# Exploring a nanobody's interface with a THUMP-like domain-containing protein

The target, a THUMP-like domain-containing protein from Actinomycetes: MAQREARLPWARRFVVTEAMPFNVKRLRAALRDRGVGRLTVKKRGVSIEPDQLRRQLRLKGDASATCVLTRAGSTQVALLVSGP

The starting nanobody: QVQLVESGGGLVQAGGSLRLSCAVSGRTSSIFIVGWFRQAPGKEREFVAGILVESGYTYVADSAKGRFTISRDNAKNSVYLQMDSLKPEDTALYYCAAIVGVRHAILEEPEDYDYWGQGTQVTVSS

A model of the two together, with the target as the first chain:
Amino acid sequence: MAQREARLPWARRFVVTEAMPFNVKRLRAALRDRGVGRLTVKKRGVSIEPDQLRRQLRLKGDASATCVLTRAGSTQVALLVSGP
Amino acid sequence: QVQLVESGGGLVQAGGSLRLSCAVSGRTSSIFIVGWFRQAPGKEREFVAGILVESGYTYVADSAKGRFTISRDNAKNSVYLQMDSLKPEDTALYYCAAIVGVRHAILEEPEDYDYWGQGTQVTVSS
């Protein structure tokens, strides 16, 4: 975010937490940049179906992450947490 | 506009507890995230914990996991940091900060936060 385009050294072992307006293409890009292939989806206050979302994301990679889908007012939000 | 005021800091012995408060005022309905940061002398500002205000979802940095808890009280427009099992290395000036409006942000990045409090000092003696 921070306009964080260049978290290039992905060999590191740390957790990065990003928040974004929910958008499948944006979420896919963020997860693929991190090499995430296994995604846990949690939700609160939204009707998005986790299994359907995972199919739409078409993820590849060895890393794992958790995505929280929620909302802020009328806007759906994704919170992405990735770790070792 | 949003204003943030921290309180609850002080001197405490190692192993002790403190509860920090972040009172939020102004256009509070626009707040997306409140985060706690800390800065020790000679060090960079470090993320401690954050909360997505409307949903209540929280995240705590690894250095504080299991010891610190972030929470909110919507009736009082306040966000709290409960700090347990305090260590001398937790000594720092603690800030709360807010991100306004839903947008792409890194919770750990201080530059993504729009408004900052003035800080409250926490000192942990060994």
């Amino acid at each position: 975010m921070a306009q964080r385009e260049a978290r290039l050294p992905w060999a590191r072992r740390f957790v990065v937490t990003e928040a974004m307006p929910f958008n499948v293409k944006r979420l896919r890009a963020a997860l693929r940049d991190r090499g995430v292939g296994r995604l846990t989806v949690k939700k609160r206050g939204v009707s998005i179906e986790p299994d359907q979302l995972r199919r739409q994301l078409r993820l590849k990679g060895d890393a794992s992450a958790t995505c929280v889908l929620t909302r802020a007012g009328s806007t759906q939000v994704a919170l992405l947490v990735s770790g070792p | 506009q949003v204003q943030l005021v921290e309180s609850g800091g002080g001197l405490v012995q190692a192993g002790g507890s403190l509860r920090l408060s972040c009172a939020v005022s102004g256009r509070t309905s626009s707040i997306f995230i409140v985060g706690w940061f800390r800065q020790a002398p000679g060090k960079e500002r470090e993320f401690v914990a954050g909360i997505l205000v409307e949903s209540g979802y929280t995240y705590v940095a690894d250095s504080a996991k299991g010891r610190f808890t972030i929470s909110r009280d919507n009736a009082k427009n306040s966000v709290y940091l409960q700090m347990d099992s305090l260590k001398p290395e937790d000594t720092a000036l603690y800030y709360c900060a807010a991100i306004v409006g839903v947008r792409h942000a890194i919770l750990e990045e201080p530059e993504d936060y729009d408004y900052w409090g003035q800080g409250t000092q926490v000192t942990v003696s060994s």

Numbering is sequential along each chain, without an antibody scheme. All structures are computed, and every effect comes from comparing modelled interfaces, not from measurement.

The site lies mostly on target strands, spanning Val15 to Pro21 and a largely nonpolar patch of Val68, Thr70, Ala72, Val77 and Leu79. The binder's CDR1 and CDR2 cover this patch, while its CDR3 residues Ala105 and Leu107 form backbone hydrogen bonds with target Ala19 and Thr17, respectively. Each mutant is built on the best design so far, the incumbent.

## Leucine 107 to histidine

If leucine 107 becomes histidine, the nanobody is predicted to bind less strongly. Leucine rests against target Thr17 beside their backbone bond, whereas the mutant cannot be placed reliably. A polar ring may suit this strand edge poorly.

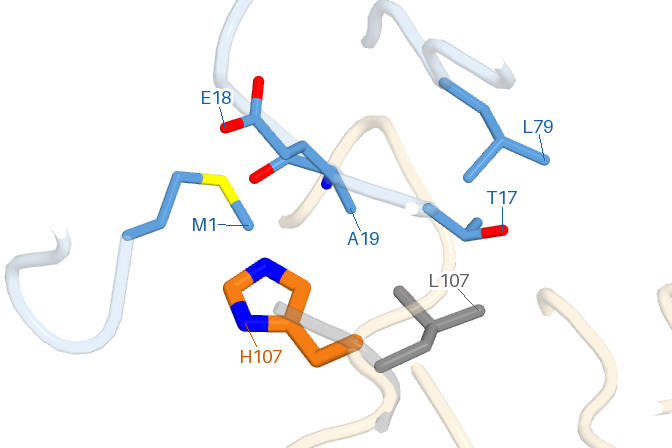
Leucine 107 (gray) to histidine (orange), overlaid on the earlier pose, with target Thr17, Glu18 and Ala19 (blue). The close-ups each come from a single predicted structure, whose polar contacts are dashed; the text counts only contacts that most of the models share.

## Isoleucine 106 to tryptophan

Carrying isoleucine 106 to tryptophan, the modelled complex appears about as stable as the incumbent. Isoleucine touches target Glu18; tryptophan, in a shifted pose, also reaches Arg4, Leu8, Val16 and Arg34. The broader contact brings no clear benefit, so isoleucine stays.

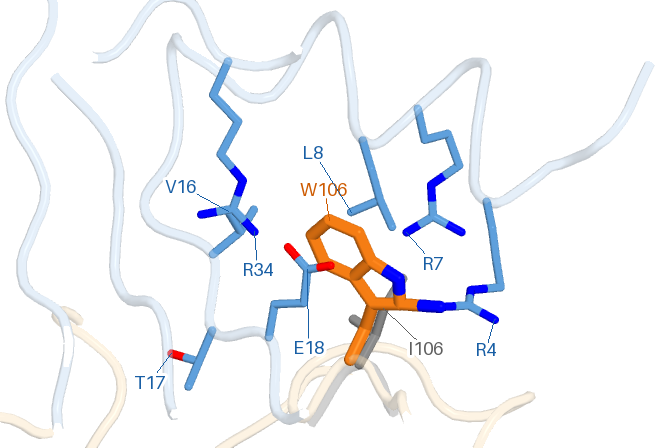
Isoleucine 106 to tryptophan, with target Arg4, Leu8, Glu18 and Arg34.

## Glutamate 108 to aspartate

If you change glutamate 108 to aspartate, predicted binding goes down. Glutamate only grazes target Val15, yet shortening it leaves the pose uncertain. That faint contact does not explain the loss.

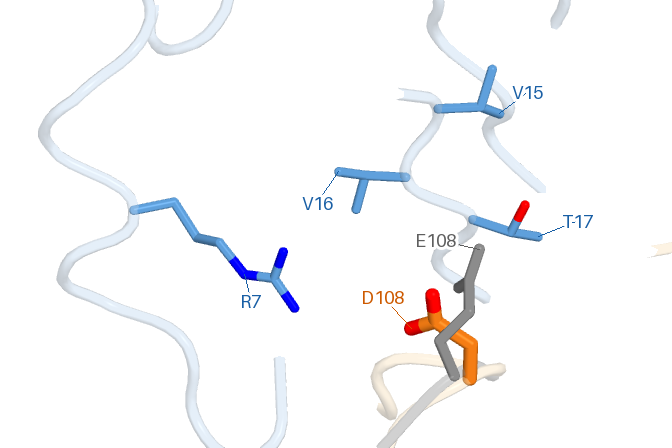
Glutamate 108 to aspartate, overlaid on the earlier pose, with target Arg7 and Val15.

## Leucine 107 to glutamine

The leucine 107 to glutamine mutant is expected to bind less tightly than the incumbent. Leucine's pairing with target Thr17 gives way to an unresolved arrangement. As with histidine, losing a compact aliphatic side chain may unsettle the backbone bond.

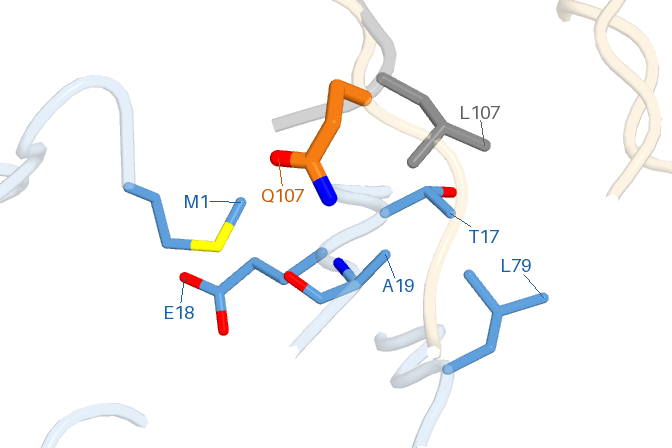
Leucine 107 to glutamine, overlaid on the earlier pose, with target Thr17 and Ala19.

## Phenylalanine 32 to leucine

Changing phenylalanine 32 to leucine is predicted to weaken binding. The ring lies against target Ala19, Ala72 and Val77, while the mutant has no dependable placement. Leucine is also hydrophobic, but perhaps too small to span this patch.

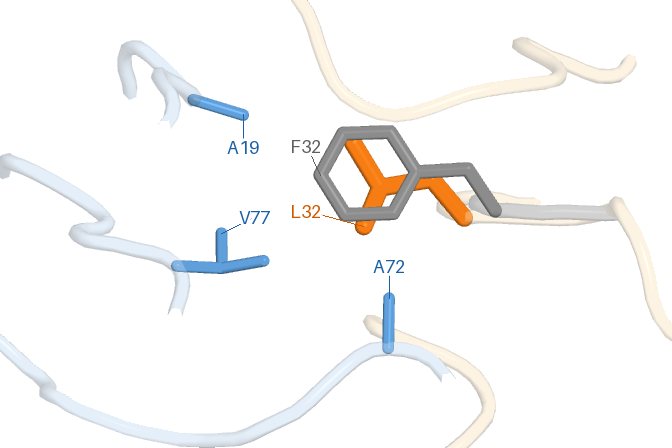
Phenylalanine 32 to leucine, with target Ala19, Ala72 and Val77.

## Isoleucine 106 to lysine

With isoleucine 106 changed to lysine, the computed complex appears more stable, and this mutant becomes the incumbent. Lysine keeps the contact with target Glu18, and binder His104 now meets target Arg26. A positive charge near the glutamate may help, although the modelled contact is packing rather than a salt bridge.

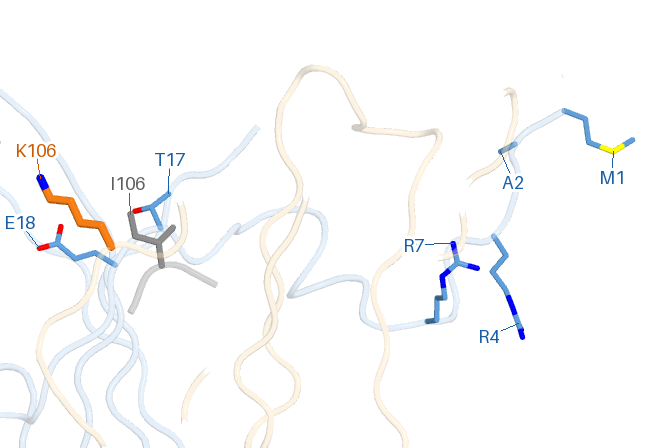
Isoleucine 106 to lysine, with target Arg4, Arg7, Thr17 and Glu18.

## Tyrosine 59 to tryptophan and lysine 106 to serine

If you change tyrosine 59 to tryptophan and lysine 106 to serine, predicted binding stays about level. Tyrosine covers target Val15, Val16 and Thr17; tryptophan keeps only Thr17, and serine merely brushes Thr17 and Glu18. The pose shifts, and binder Leu107 gains packing against target Thr17 and Ala19. The replacements could be neutral or could offset each other, and neither is kept.

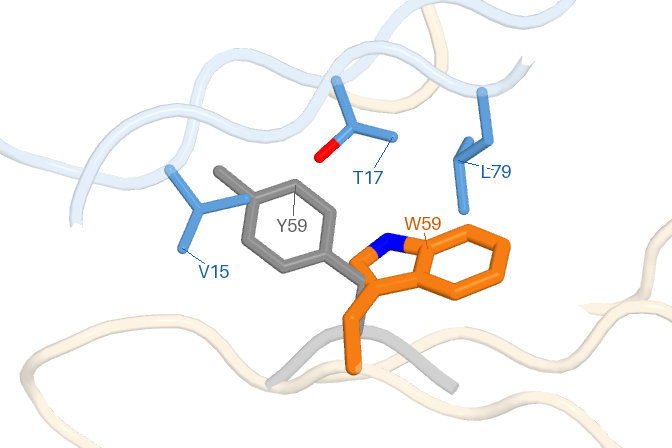
Tyrosine 59 to tryptophan, with the old binder overlaid on the new pose beside target Val15, Thr17 and Leu79.

## Glutamate 54 to glutamine

The glutamate 54 to glutamine mutant is predicted to bind about as tightly as the incumbent. Both residues touch target Ala72 and hydrogen bond to the Gly73 backbone, suggesting that this contact needs no charge. Glutamate stays.

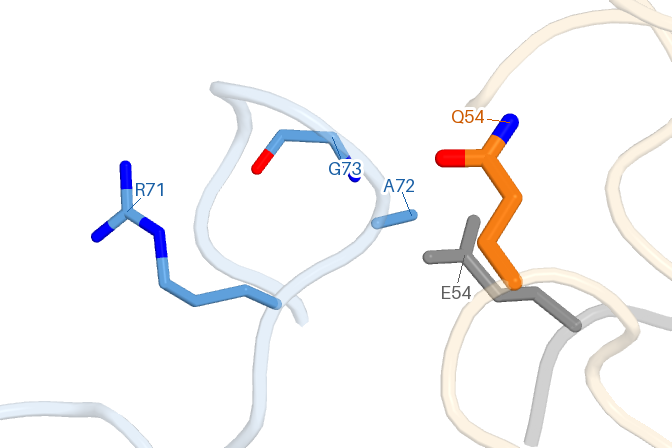
Glutamate 54 to glutamine, with target Arg71, Ala72 and Gly73.

## Tyrosine 57 to glutamine and alanine 105 to phenylalanine

If tyrosine 57 becomes glutamine and alanine 105 becomes phenylalanine, the nanobody is expected to bind far less strongly. Tyrosine covers target Val16, Val68 and Leu79, and alanine pairs with Ala19; the mutant finds no trustworthy pose. Lost hydrophobic cover, added bulk beside the strand, or both could be responsible.

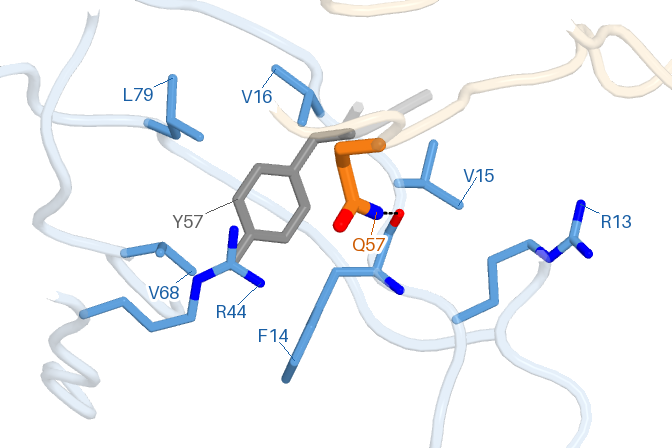
Tyrosine 57 to glutamine, with target Val16, Val68 and Leu79.

## Alanine 105 to arginine

Carrying alanine 105 to arginine, the modelled complex appears less stable than the incumbent. The backbone bond to target Ala19 survives, and binder Leu107 gains contact with that residue, but the pose moves. A long side chain may be awkward where the backbone does the work.

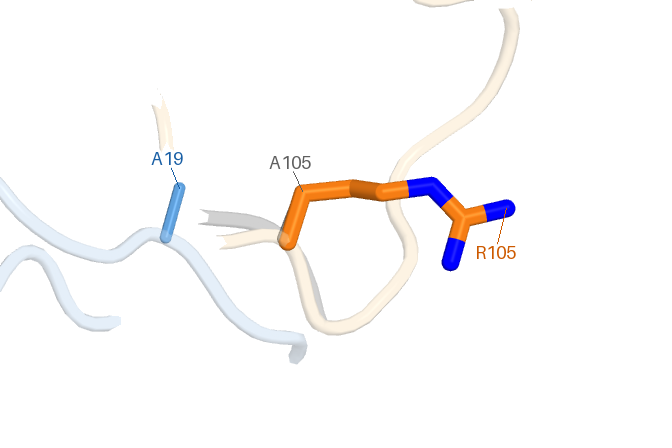
Alanine 105 to arginine, with target Ala19.

## Leucine 107 to tyrosine

Change leucine 107 to tyrosine, and computed binding drops. In the incumbent, leucine bonds to the backbone of target Thr17 and leans on Glu18; with tyrosine, the placement is doubtful. Greater size or polarity could be the cause.

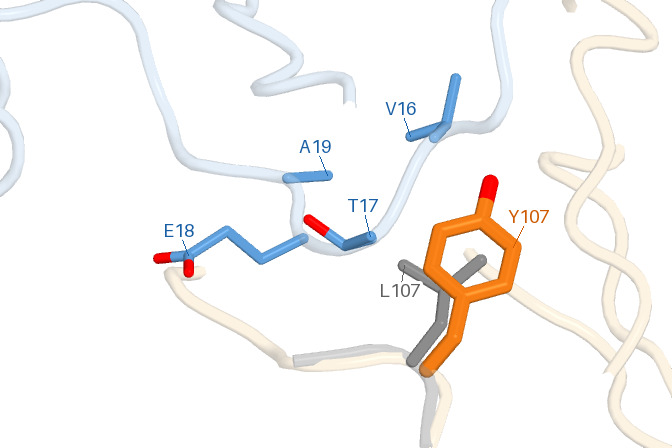
Leucine 107 to tyrosine, with target Val16 through Ala19.

## Tyrosine 57 to isoleucine

The tyrosine 57 to isoleucine mutant roughly matches the incumbent in predicted affinity and is not kept. Isoleucine retains target Leu79 and trades Val16 and Val68 for Thr70, while binder Leu107 picks up target Val16. An aromatic ring seems dispensable here.

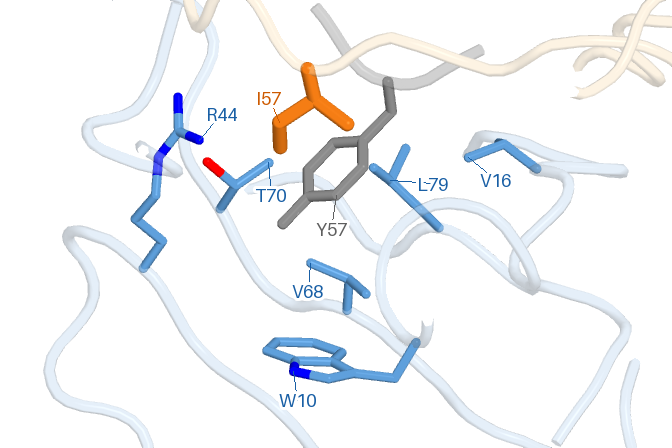
Tyrosine 57 to isoleucine, with target Val16, Val68, Thr70 and Leu79.

## Valine 102 to tyrosine

If valine 102 becomes tyrosine, the nanobody is predicted to bind less strongly. Valine nestles among target Pro21, Thr75 and Val77. Tyrosine keeps only Thr75 and reaches Ala72, which binder Phe32 no longer touches. The ring may be crowding its neighbour.

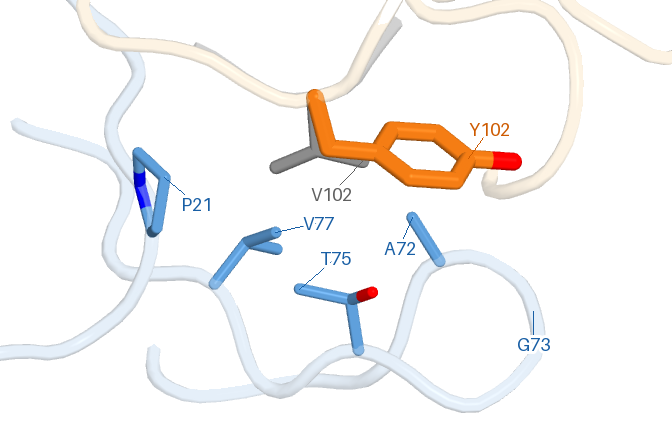
Valine 102 to tyrosine, with target Pro21, Ala72, Thr75 and Val77.

## Leucine 52 to isoleucine

With leucine 52 changed to isoleucine, the computed complex appears about as stable as the incumbent. Both touch target Leu79, and isoleucine adds Val16. Either branching pattern seems acceptable, and leucine stays.

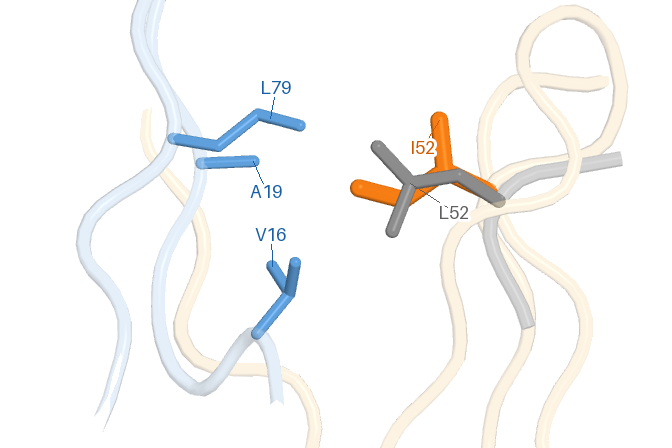
Leucine 52 to isoleucine, with target Val16, Ala19 and Leu79.

## Valine 102 to leucine

If you change valine 102 to leucine, predicted binding falls. Valine's fit against target Pro21, Thr75 and Val77 gives way to an uncertain pose. Together with the tyrosine mutant, this suggests there is little spare room.

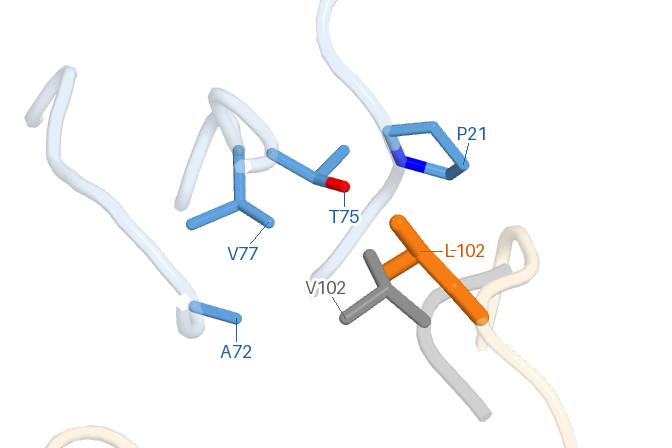
Valine 102 to leucine, with target Pro21, Thr75 and Val77.

## Glutamate 54 to aspartate and tyrosine 59 to tryptophan

The mutant combining glutamate 54 to aspartate with tyrosine 59 to tryptophan is expected to bind more tightly and becomes the incumbent. Aspartate preserves the contacts with target Ala72 and Gly73. Tryptophan concentrates on target Val16, giving up Val15 and Thr17, while binder Leu107 gains packing against target Thr17 and Ala19. The same Leu107 contacts appear in the earlier Trp59 mutant without a net gain, and neither replacement is tested alone, so credit belongs to the pair.

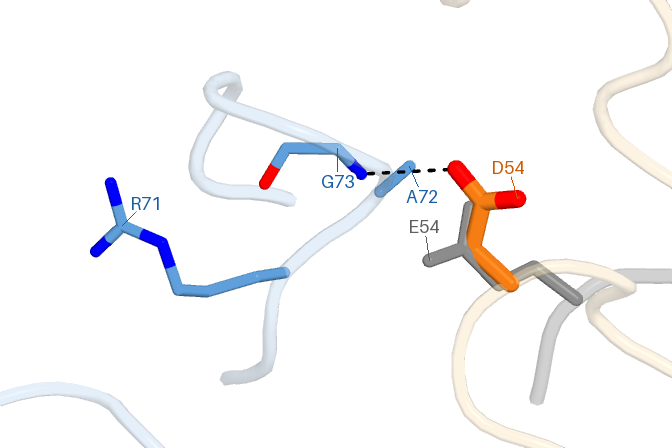
Glutamate 54 to aspartate, with target Arg71, Ala72 and Gly73.

## Tyrosine 57 to methionine

Changing tyrosine 57 to methionine is predicted to strengthen binding, and the replacement is kept. Methionine touches target Val68 and Leu79 just as tyrosine does. The gains lie elsewhere: binder Trp59 hydrogen bonds to the backbone of target Val16, and binder His104 meets target Glu18 and hydrogen bonds to Arg26. A flexible hydrophobic chain may let the surrounding interface settle.

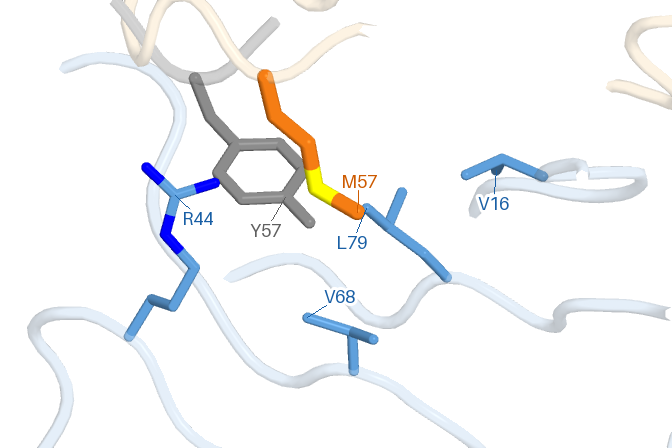
Tyrosine 57 to methionine, with target Val16, Val68 and Leu79.

## Arginine 103 to proline

Carrying arginine 103 to proline, the modelled complex appears about as stable as the incumbent. Both residues only skim target Ala19, Met20 and Pro21, so this side chain probably contributes little. Arginine stays.

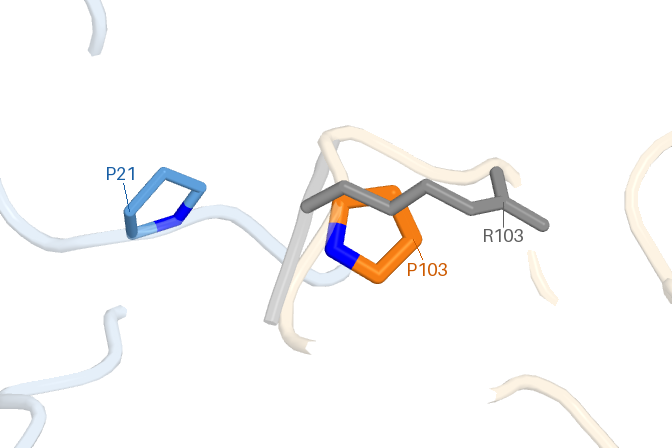
Arginine 103 to proline, with target Pro21.

## The resulting design

The best design carries glutamate 54 to aspartate, tyrosine 57 to methionine, tyrosine 59 to tryptophan and isoleucine 106 to lysine. It is predicted to bind far more strongly than the starting nanobody, through a confidently modelled interface.

Its sequence: QVQLVESGGGLVQAGGSLRLSCAVSGRTSSIFIVGWFRQAPGKEREFVAGILVDSGMTWVADSAKGRFTISRDNAKNSVYLQMDSLKPEDTALYYCAAIVGVRHAKLEEPEDYDYWGQGTQVTVSS

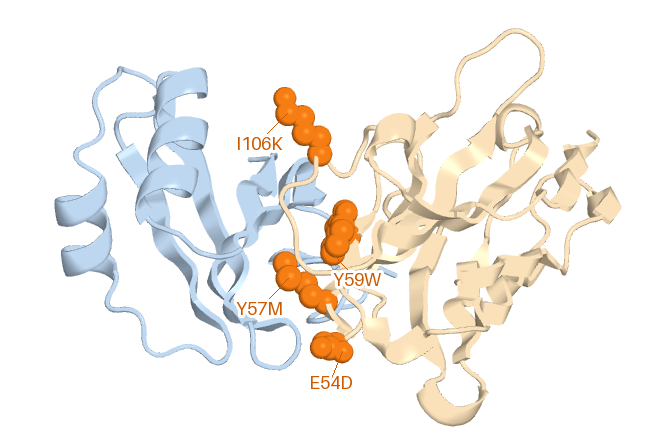
The whole final complex, with the target pale blue, the binder pale orange and the changed side chains as orange spheres.

## What this target wants from a binder

The predictions favor a CDR3 that pairs with the target's strand at Thr17 and Ala19, using leucine at binder position 107 and a small alanine at 105. Alongside them, Lys106 meets target Glu18, and His104 hydrogen bonds to target Glu18 and Arg26.

Over the nonpolar patch, they favor a binder with aromatic Phe32, compact Val102 and flexible, hydrophobic Met57. Asp54 and Trp59 are favored as a pair, bonding to the target backbone at Gly73 and Val16, while the binder's framework Lys65 bonds to the backbone of target Arg12.

In the binder, the predictions argue against enlarging 102 or 105, putting polar or aromatic side chains at 107, reducing Phe32 to leucine and shortening Glu108. Extra contacts alone are a poor guide, since several mutants add them without improving predicted binding.